The target is a bacterial DUF4160 domain-containing protein: MVQISWFYGIKISMFYDEHLPPHFHVEYGEYHAIVDIQKAVIIKGQLPKKQASLVIAWTFLHQDELMDNWHNAYHKKELFKIDPLR

The starting antibody Fv (chains H: and L:, each numbered sequentially; target residues carry no prefix) is: VH: EVQLVESGGGLVQPGGSLRLSCAASGFRLSLKDMNWVRQAPGKGLEWVGEIKTFGGEVTTHYAESVKGRFTISRDDSKNSLYLQMNSLKTEDTAVYYCARTRFTVRNYKLVETGLDPWGQGTTVTVSS VL: DIVMTQTPLSLSVTPGQPASISCKSSQSLVDSNGNTYLNWVLQKPGQSPQRLIYEVSNRASGVPDRFSGSGSGTDFTLKISRVEAEDVGVYYCMQNLSLPTFGQGTKLEIK

Predicted structure:
């Protein structure tokens, strides 16, 4: 598990796994969610409305970088940090 | 480097058909909102249509002047956008550009911030 | 459709002098969240269009700070504080609050 971004108390992480679809993990306090990168939607768990909106918007802005990191994880390569929301 | 390259333009008779292509490099075209914009000789820019992807849904919209005659599609495996033009008219004579919609986040929402990049254009001439 | 009207349609400027281009929209370009969907596009001779200004006043990457945008609601202005030779081309305002529409363009030439 590698932290790839952090903003507003929201932690963004990616795992080295082979499970499709391409996704990442979100932690915010007690909340946990999994986000589908290509659809930019939460597919498991949930977040409070505001944090969900922030994560979805951030995902849409960074879909190419997130897909690049997913492919790196799939091929056991290093993951890079992705710019947080400002 | 992010680039868009249009191709497939040419000379065609009124009533004919033509398919334009736009090859993208440096980004995944299937993840972006994409546009076609045209420019008739000596004239200004005119938006033709768009393809949008959000939440797993794909939608298209067209300018009234081309609705029912033009169709936008894409091929994710080739990272390419297409414009199928049918029932062409002399008024469709133009340089055709593809362009990517840009976004930023304002007040926790996505906001469109214009078109960038633009391709180099491909010329369509509809003439008897 | 939202009609975009530019003035002037042609402008001839001595190098080093300022230039100003007006753009008026047929309806407000402000959404319910207060965001304004006005952009400026430059097409240099023989080139494809390029994004110049977005959200009224934000310069696109690589755009010199001699370019500035202002305005609100339906009235917008692009200013070039000191025109240079490489600034020649056609300037378009564009809205994308709804289906995109462009102004007629303003051709900038050097005197």
């Amino acid at each position: 598990m590698v932290q790839i971004s952090w903003f507003y108390g929201i932690k963004i992480s990616m795992f080295y796994d082979e499970h499709l679809p391409p996704h990442f993990h979100v932690e915010y306090g007690e909340y946990h969610a999994i986000v589908d990168i290509q659809k930019a939607v939460i597919i498991k768990g949930q977040l409070p409305k505001k944090q969900a909106s922030l994560v979805i918007a951030w995902t849409f802005l960074h879909q190419d970088e997130l897909m690049d990191n997913w492919h790196n994880a799939y091929h056991k390569k290093e993951l890079f940090k992705i710019d947080p929301l400002r | 480097e992010v680039q868009l390259v249009e191709s497939g333009g040419g000379l065609v008779q009124p009533g004919g058909s033509l398919r334009l292509s736009c090859a993208a490099s440096g980004f995944r075209l299937s993840l972006k909102d994409m546009n076609w914009v045209r420019q008739a000789p000596g004239k200004g820019l005119e938006w033709v249509g768009e393809i949008k992807t959000f939440g797993g849904e794909v939608t298209t919209h067209y300018a009234e002047s081309v609705k029912g005659r033009f169709t936008i599609s894409r091929d994710d495996s080739k990272n390419s956008l297409y414009l199928q033009m049918n029932s062409l008219k002399t008024e469709d004579t133009a340089v055709y550009y593809c362009a990517r919609t840009r976004f930023t986040v304002r007040n926790y929402k996505l906001v469109e911030t214009g078109l960038d990049p633009w391709g180099q254009g491909t010329t369509v001439t509809v003439s008897s | 459709d939202i009609v975009m009207t530019q003035t002037p349609l042609s402008l001839s400027v001595t190098p080093g002098q300022p230039a100003s281009i007006s753009c008026k929209s047929s309806q407000s370009l402000v959404d319910s969240n207060g965001n304004t969907y006005l952009n400026w596009v430059l097409q240099k001779p023989g080139q494809s269009p390029q994004r110049l200004i977005y959200e009224v006043s934000n310069r696109a990457s690589g755009v010199p700070d001699r370019f500035s945008g202002s305005g609100s609601g339906t009235d917008f202005t692009l200013k070039i504080s000191r025109v240079e030779a490489e600034d020649v081309g056609v300037y378009y305002c564009m809205q994308n609050l709804s289906l995109p529409t462009f102004g007629q363009g303003t051709k900038l030439e050097i005197k």

All structures here, and all verdicts on whether a swap helps, harms or leaves binding alone, are computed rather than measured.

What comes of H:L31->F + H:G55->Q + H:T113->I? In CDR-H1, H:L31 rests against Q38 and Q63; in CDR-H2, H:G55 shares a backbone hydrogen bond with K39; in CDR-H3, H:T113 has no lasting contact.

Predicted affinity is higher, and all three swaps are kept. H:F31 reaches D64 and M67 as well, while H:R28 leaves M67. H:Q55 trades the K39 bond for one to the A40 backbone and lies against V41. Either larger side chain may help by covering more surface, but their effects cannot be separated.

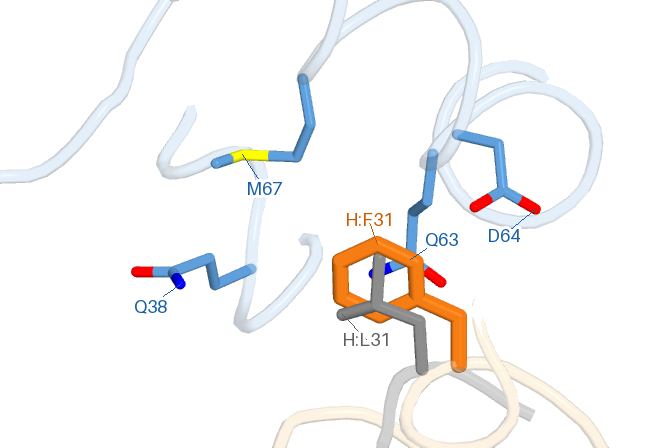
H:L31->F beside Q38, Q63, D64 and M67, with the old side chain gray, the new one orange and target residues blue. Only one of the repeated predictions is pictured each time, with dashes for its possible hydrogen bonds; the text goes by what most predictions agree on, which may be fewer bonds.

How does H:F31->E + H:L110->M fare, replacing that ring and a CDR-H3 leucine that sits against A57, F60 and L61?

This candidate is far less likely to bind, by the model, and is dropped. It cannot be placed reliably, so its contacts are unknown. Glutamate might be repelled by D64, and flexible methionine might fit the nonpolar patch less well.

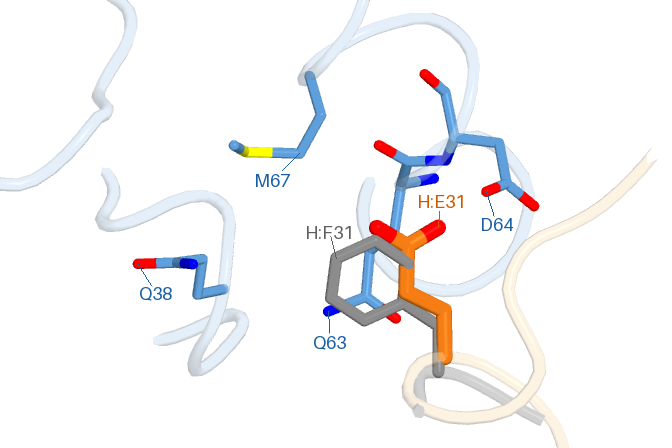
H:F31->E overlaid on the earlier pose, with Q38, Q63, D64 and M67.

H:D33 in CDR-H1 only grazes F60. What does H:D33->F do?

The swap is predicted to boost binding and is carried forward. H:F33 settles against F60. This nonpolar ring on the target's helix probably prefers an aromatic neighbor to a carboxylate, which is costly to shield from water.

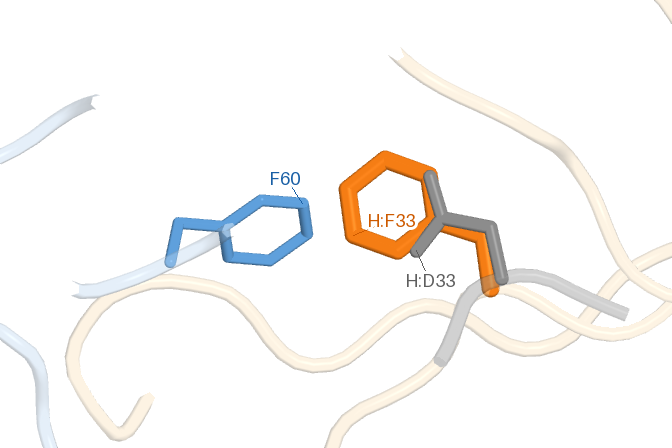
H:D33->F beside F60.

What follows from H:E57->D, at a CDR-H2 position with no persistent target contact?

Predicted affinity is about the same, so H:E57 stays. Aspartate finds no partner either. Shortening an unengaged side chain while keeping its charge presumably changes little for the target.

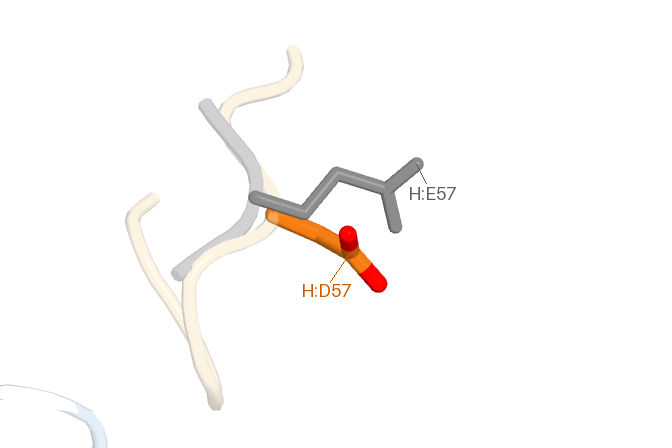
H:E57->D, with no target residue close enough to draw.

Neither H:K109 in CDR-H3 nor L:N96 in CDR-L3 steadily touches the target. What is the effect of H:K109->W + L:N96->V?

The pair is computed to be favorable and joins the best design so far. H:W109 lies across S53, I56 and A57, the H:Y108 backbone gains a hydrogen bond to S53, and H:V105 loses a contact with A57. L:V96 remains unengaged. The broad indole covering the helix is the likelier cause, though neither swap is tested alone.

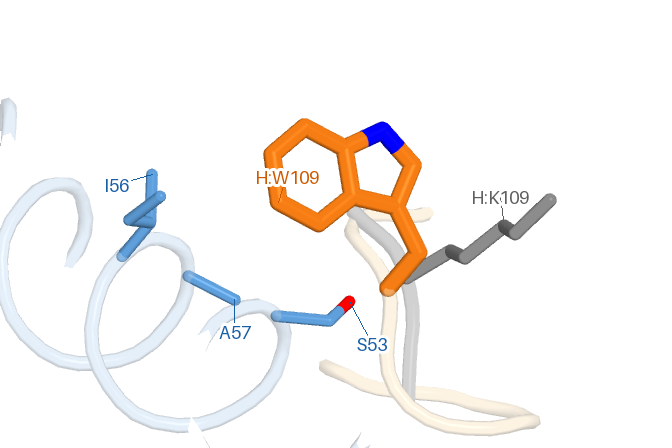
H:K109->W with S53, I56 and A57.

What about H:F31->L + H:T53->I, where H:F31 spans Q38, Q63, D64 and M67, and H:T53 in CDR-H2 just brushes F60?

Predicted affinity is lower, and neither swap is kept. H:L31 holds only Q63, H:R28 returns to M67, and H:I53 still scarcely meets F60. The shorter reach of leucine plausibly explains the loss, although isoleucine may contribute.

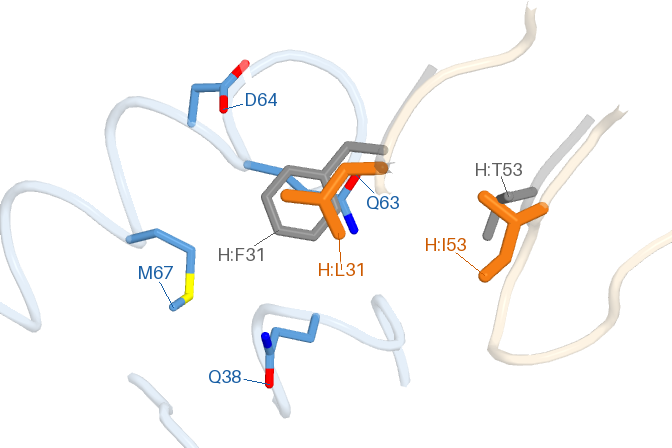
H:F31->L + H:T53->I, with Q38, Q63, D64 and M67.

H:Q55 bonds to the A40 backbone and leans on V41. How does H:Q55->W compare?

It is predicted to diminish binding, so glutamine stays. Tryptophan still meets V41 but lacks the hydrogen bond. This target strand appears to reward a well-placed polar group more than bulk.

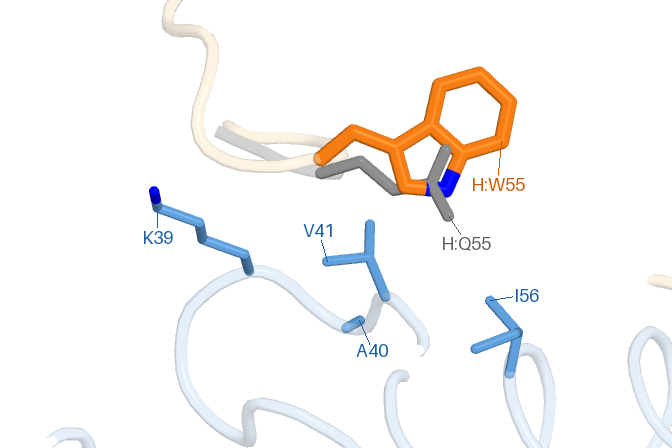
H:Q55->W with K39, A40, V41 and I56.

In CDR-H1, H:R28 lies against D64, hydrogen-bonds with it, and forms salt bridges to D64 and D68. What happens with H:R28->Y?

The model rates this candidate less likely to bind, and arginine is retained. Tyrosine keeps the bond from its own backbone to D64, touches D64 and M67, and hydrogen-bonds to D68. However, the salt bridges and the bond to the D64 backbone vanish, H:F31 loses D64, and H:Y108 loses K50. A neutral ring probably cannot replace a positive charge at this acidic patch.

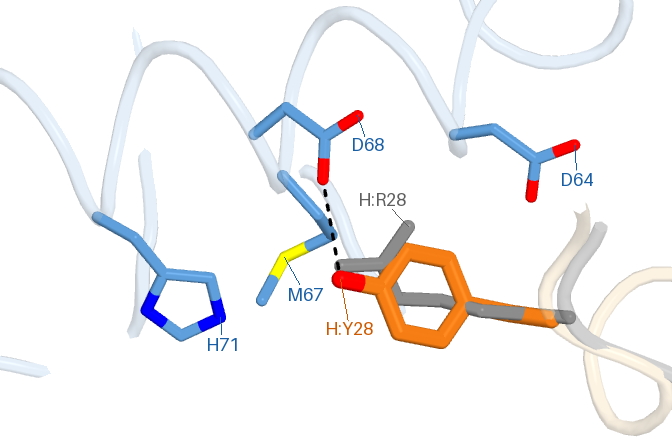
H:R28->Y with D64, M67, D68 and H71.

What does H:G56->K + H:Y108->H bring? H:G56 in CDR-H2 skims K39, while H:Y108 in CDR-H3 rests on K50 and L54 and bonds through its backbone to S53.

Predicted affinity is much lower, and the candidate is set aside. Yet histidine preserves those contacts, H:K56 meets Q38 and K39, and H:Q55 now presses on A40, so the contacts do not explain the drop. Repulsion from K39, lost glycine flexibility and a smaller, more polar ring are all possibilities.

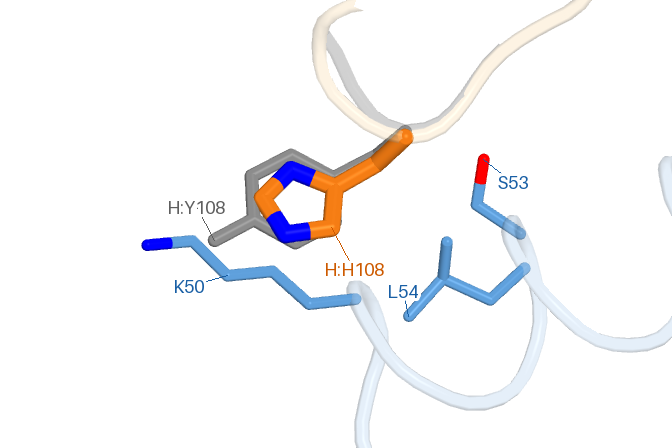
H:Y108->H with K50, S53 and L54.

H:F31 covers Q38, Q63, D64 and M67; in CDR-H3, H:V105 touches L61 and L85, and H:L110 touches A57, F60 and L61. Where does H:F31->N + H:V105->Y + H:L110->W lead?

The combination is computed to be strongly unfavorable and is discarded. No dependable structure of the complex emerges. Asparagine offers less nonpolar surface, and the new rings might crowd each other near L61, but no single swap can be blamed.

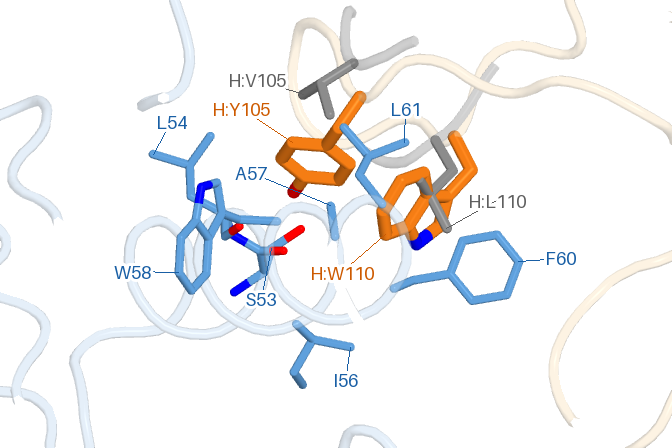
H:V105->Y + H:L110->W overlaid on the earlier pose, with target residues including A57, F60 and L61.

H:F54 in CDR-H2 sits against F60. What results from H:F54->V?

This swap is predicted to diminish binding sharply, so phenylalanine remains. Valine makes no stable contact, H:Q55 loses its bond to A40, and H:W109 slips off S53 and I56. The ring seems both to grip F60 and to position the binder for its other contacts.

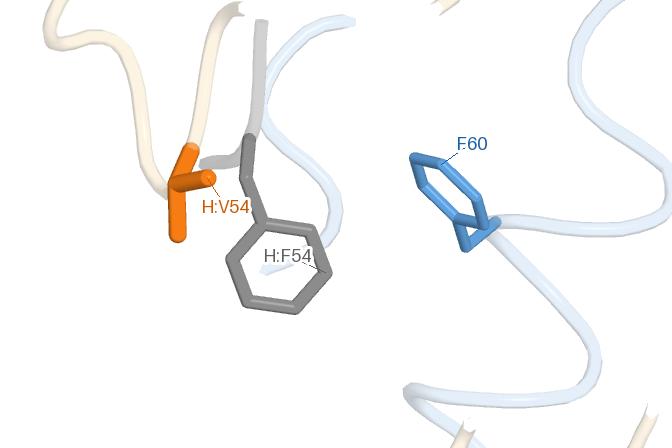
H:F54->V beside F60.

How does H:F27->G + H:F31->L + H:F54->W turn out? H:F27 in CDR-H1 hardly reaches D64, H:F31 spans Q38, Q63, D64 and M67, and H:F54 meets F60.

By the model, the candidate is much less likely to bind, and it is not adopted. Its placement is too uncertain to assign contacts. Glycine may loosen CDR-H1, leucine may cover less surface, and tryptophan may fit poorly beside F60.

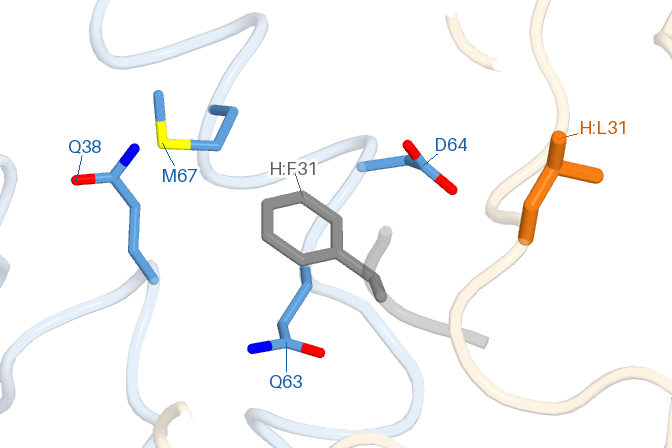
H:F31->L overlaid on the earlier pose, with Q38, Q63, D64 and M67.

Within CDR-H3, H:F103 contacts F60, H:V105 contacts L61 and L85, and H:Y108 engages K50, S53 and L54. What does H:F103->L + H:V105->W + H:Y108->N do?

Predicted affinity is far lower, leaving the best design so far unchanged. H:L103 still meets F60, and H:W105 touches L54, A57 and L85. But H:N108 disengages, and H:W109 loses S53, I56 and A57. The added tryptophan may displace the loop tip, or asparagine may fail to anchor it.

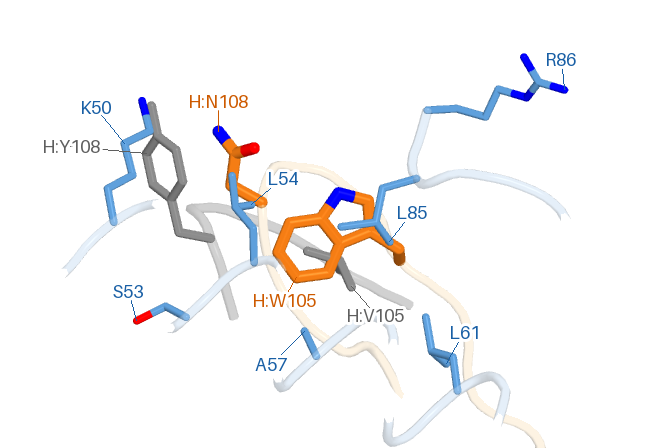
H:V105->W + H:Y108->N, with target residues including K50, L54, A57, L61 and L85.

What is the outcome of H:R28->Y + H:L110->W, given that H:R28 pairs with D64 and D68, and H:L110 nestles against A57, F60 and L61?

The pair is computed to be unfavorable and is left behind. Tyrosine again offers hydrogen bonds without salt bridges, and H:W110 touches A57 and F60 but misses L61. H:F31 also loses D64, and H:Y108 its bond to S53. Since H:R28->Y alone lowers predicted affinity, any cost of the tryptophan is uncertain.

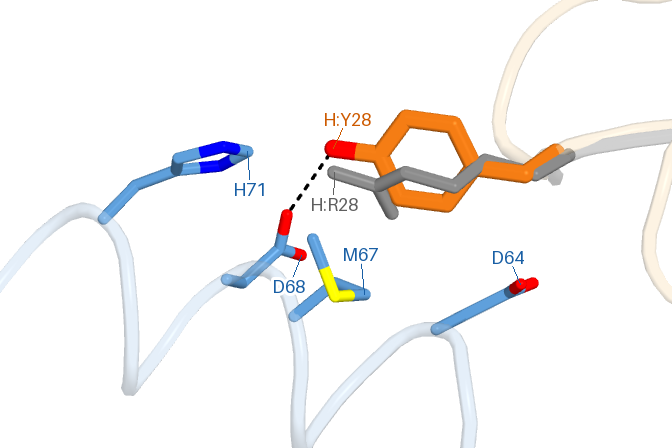
H:R28->Y with D64, M67, D68 and H71.

H:T104 and H:E112 in CDR-H3 make no sustained contact with the target. How does H:T104->V + H:E112->L fare?

It is predicted to boost binding, and both swaps are kept. Neither new residue engages the target, and H:Y108 loses its bond to S53, so the contacts leave the gain unexplained. The nonpolar side chains might stabilize the loop's own shape.

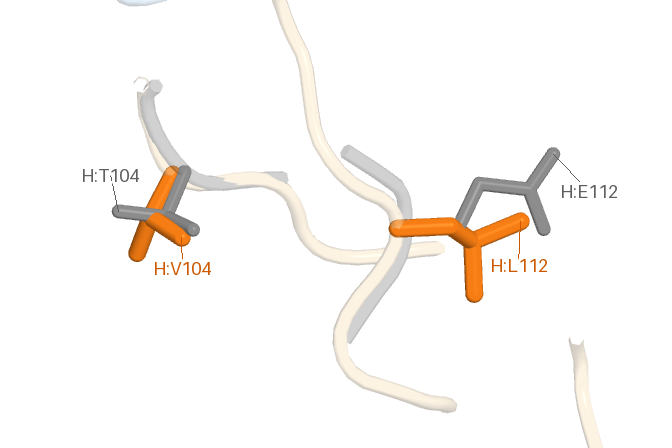
H:T104->V + H:E112->L, with no target residue close enough to draw.

That candidate is the best overall, with far higher predicted affinity than the start. It carries H:L31->F + H:D33->F + H:G55->Q + H:T104->V + H:K109->W + H:E112->L + H:T113->I + L:N96->V, and reads: VH: EVQLVESGGGLVQPGGSLRLSCAASGFRLSFKFMNWVRQAPGKGLEWVGEIKTFQGEVTTHYAESVKGRFTISRDDSKNSLYLQMNSLKTEDTAVYYCARTRFVVRNYWLVLIGLDPWGQGTTVTVSS VL: DIVMTQTPLSLSVTPGQPASISCKSSQSLVDSNGNTYLNWVLQKPGQSPQRLIYEVSNRASGVPDRFSGSGSGTDFTLKISRVEAEDVGVYYCMQVLSLPTFGQGTKLEIK

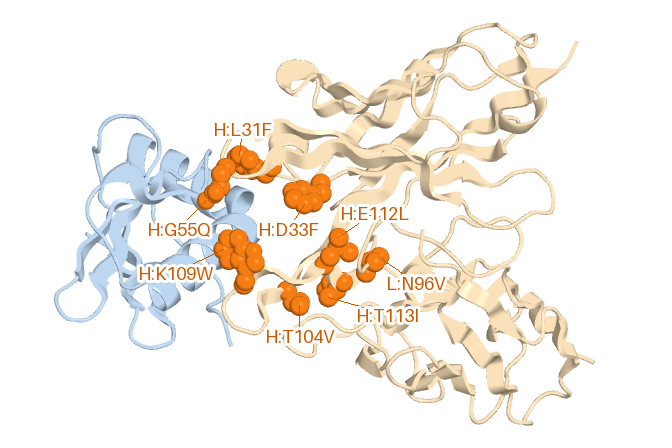
The final complex, with the target pale blue, the binder pale orange and side chains that differ from the start as orange spheres.

For this target, the predictions favor a heavy chain that covers the helical surface with aromatic and other nonpolar side chains. H:F33, H:F54, H:F103 and H:L110 surround F60, with single swaps supporting the first two. H:V105 meets L61 and L85, H:Y108 and H:W109 cover the stretch from K50 to A57, and H:F31 reaches from Q38 to M67, though the evidence for these comes from combined swaps. Polar sites call for matching partners: a positive H:R28 at D64 and D68, joined by H:K32 at D64, and an amide at H:Q55 for the A40 backbone. Nonpolar H:V104 and H:L112 are favored as a pair, even without direct contact.

The predictions argue against an acidic H:33, a small side chain at H:54, and aromatic replacements that sacrifice the charge at H:28 or the hydrogen bond at H:55. Less conclusively, they also discourage smaller or more polar residues at H:31 and H:108, and extra bulk at H:105.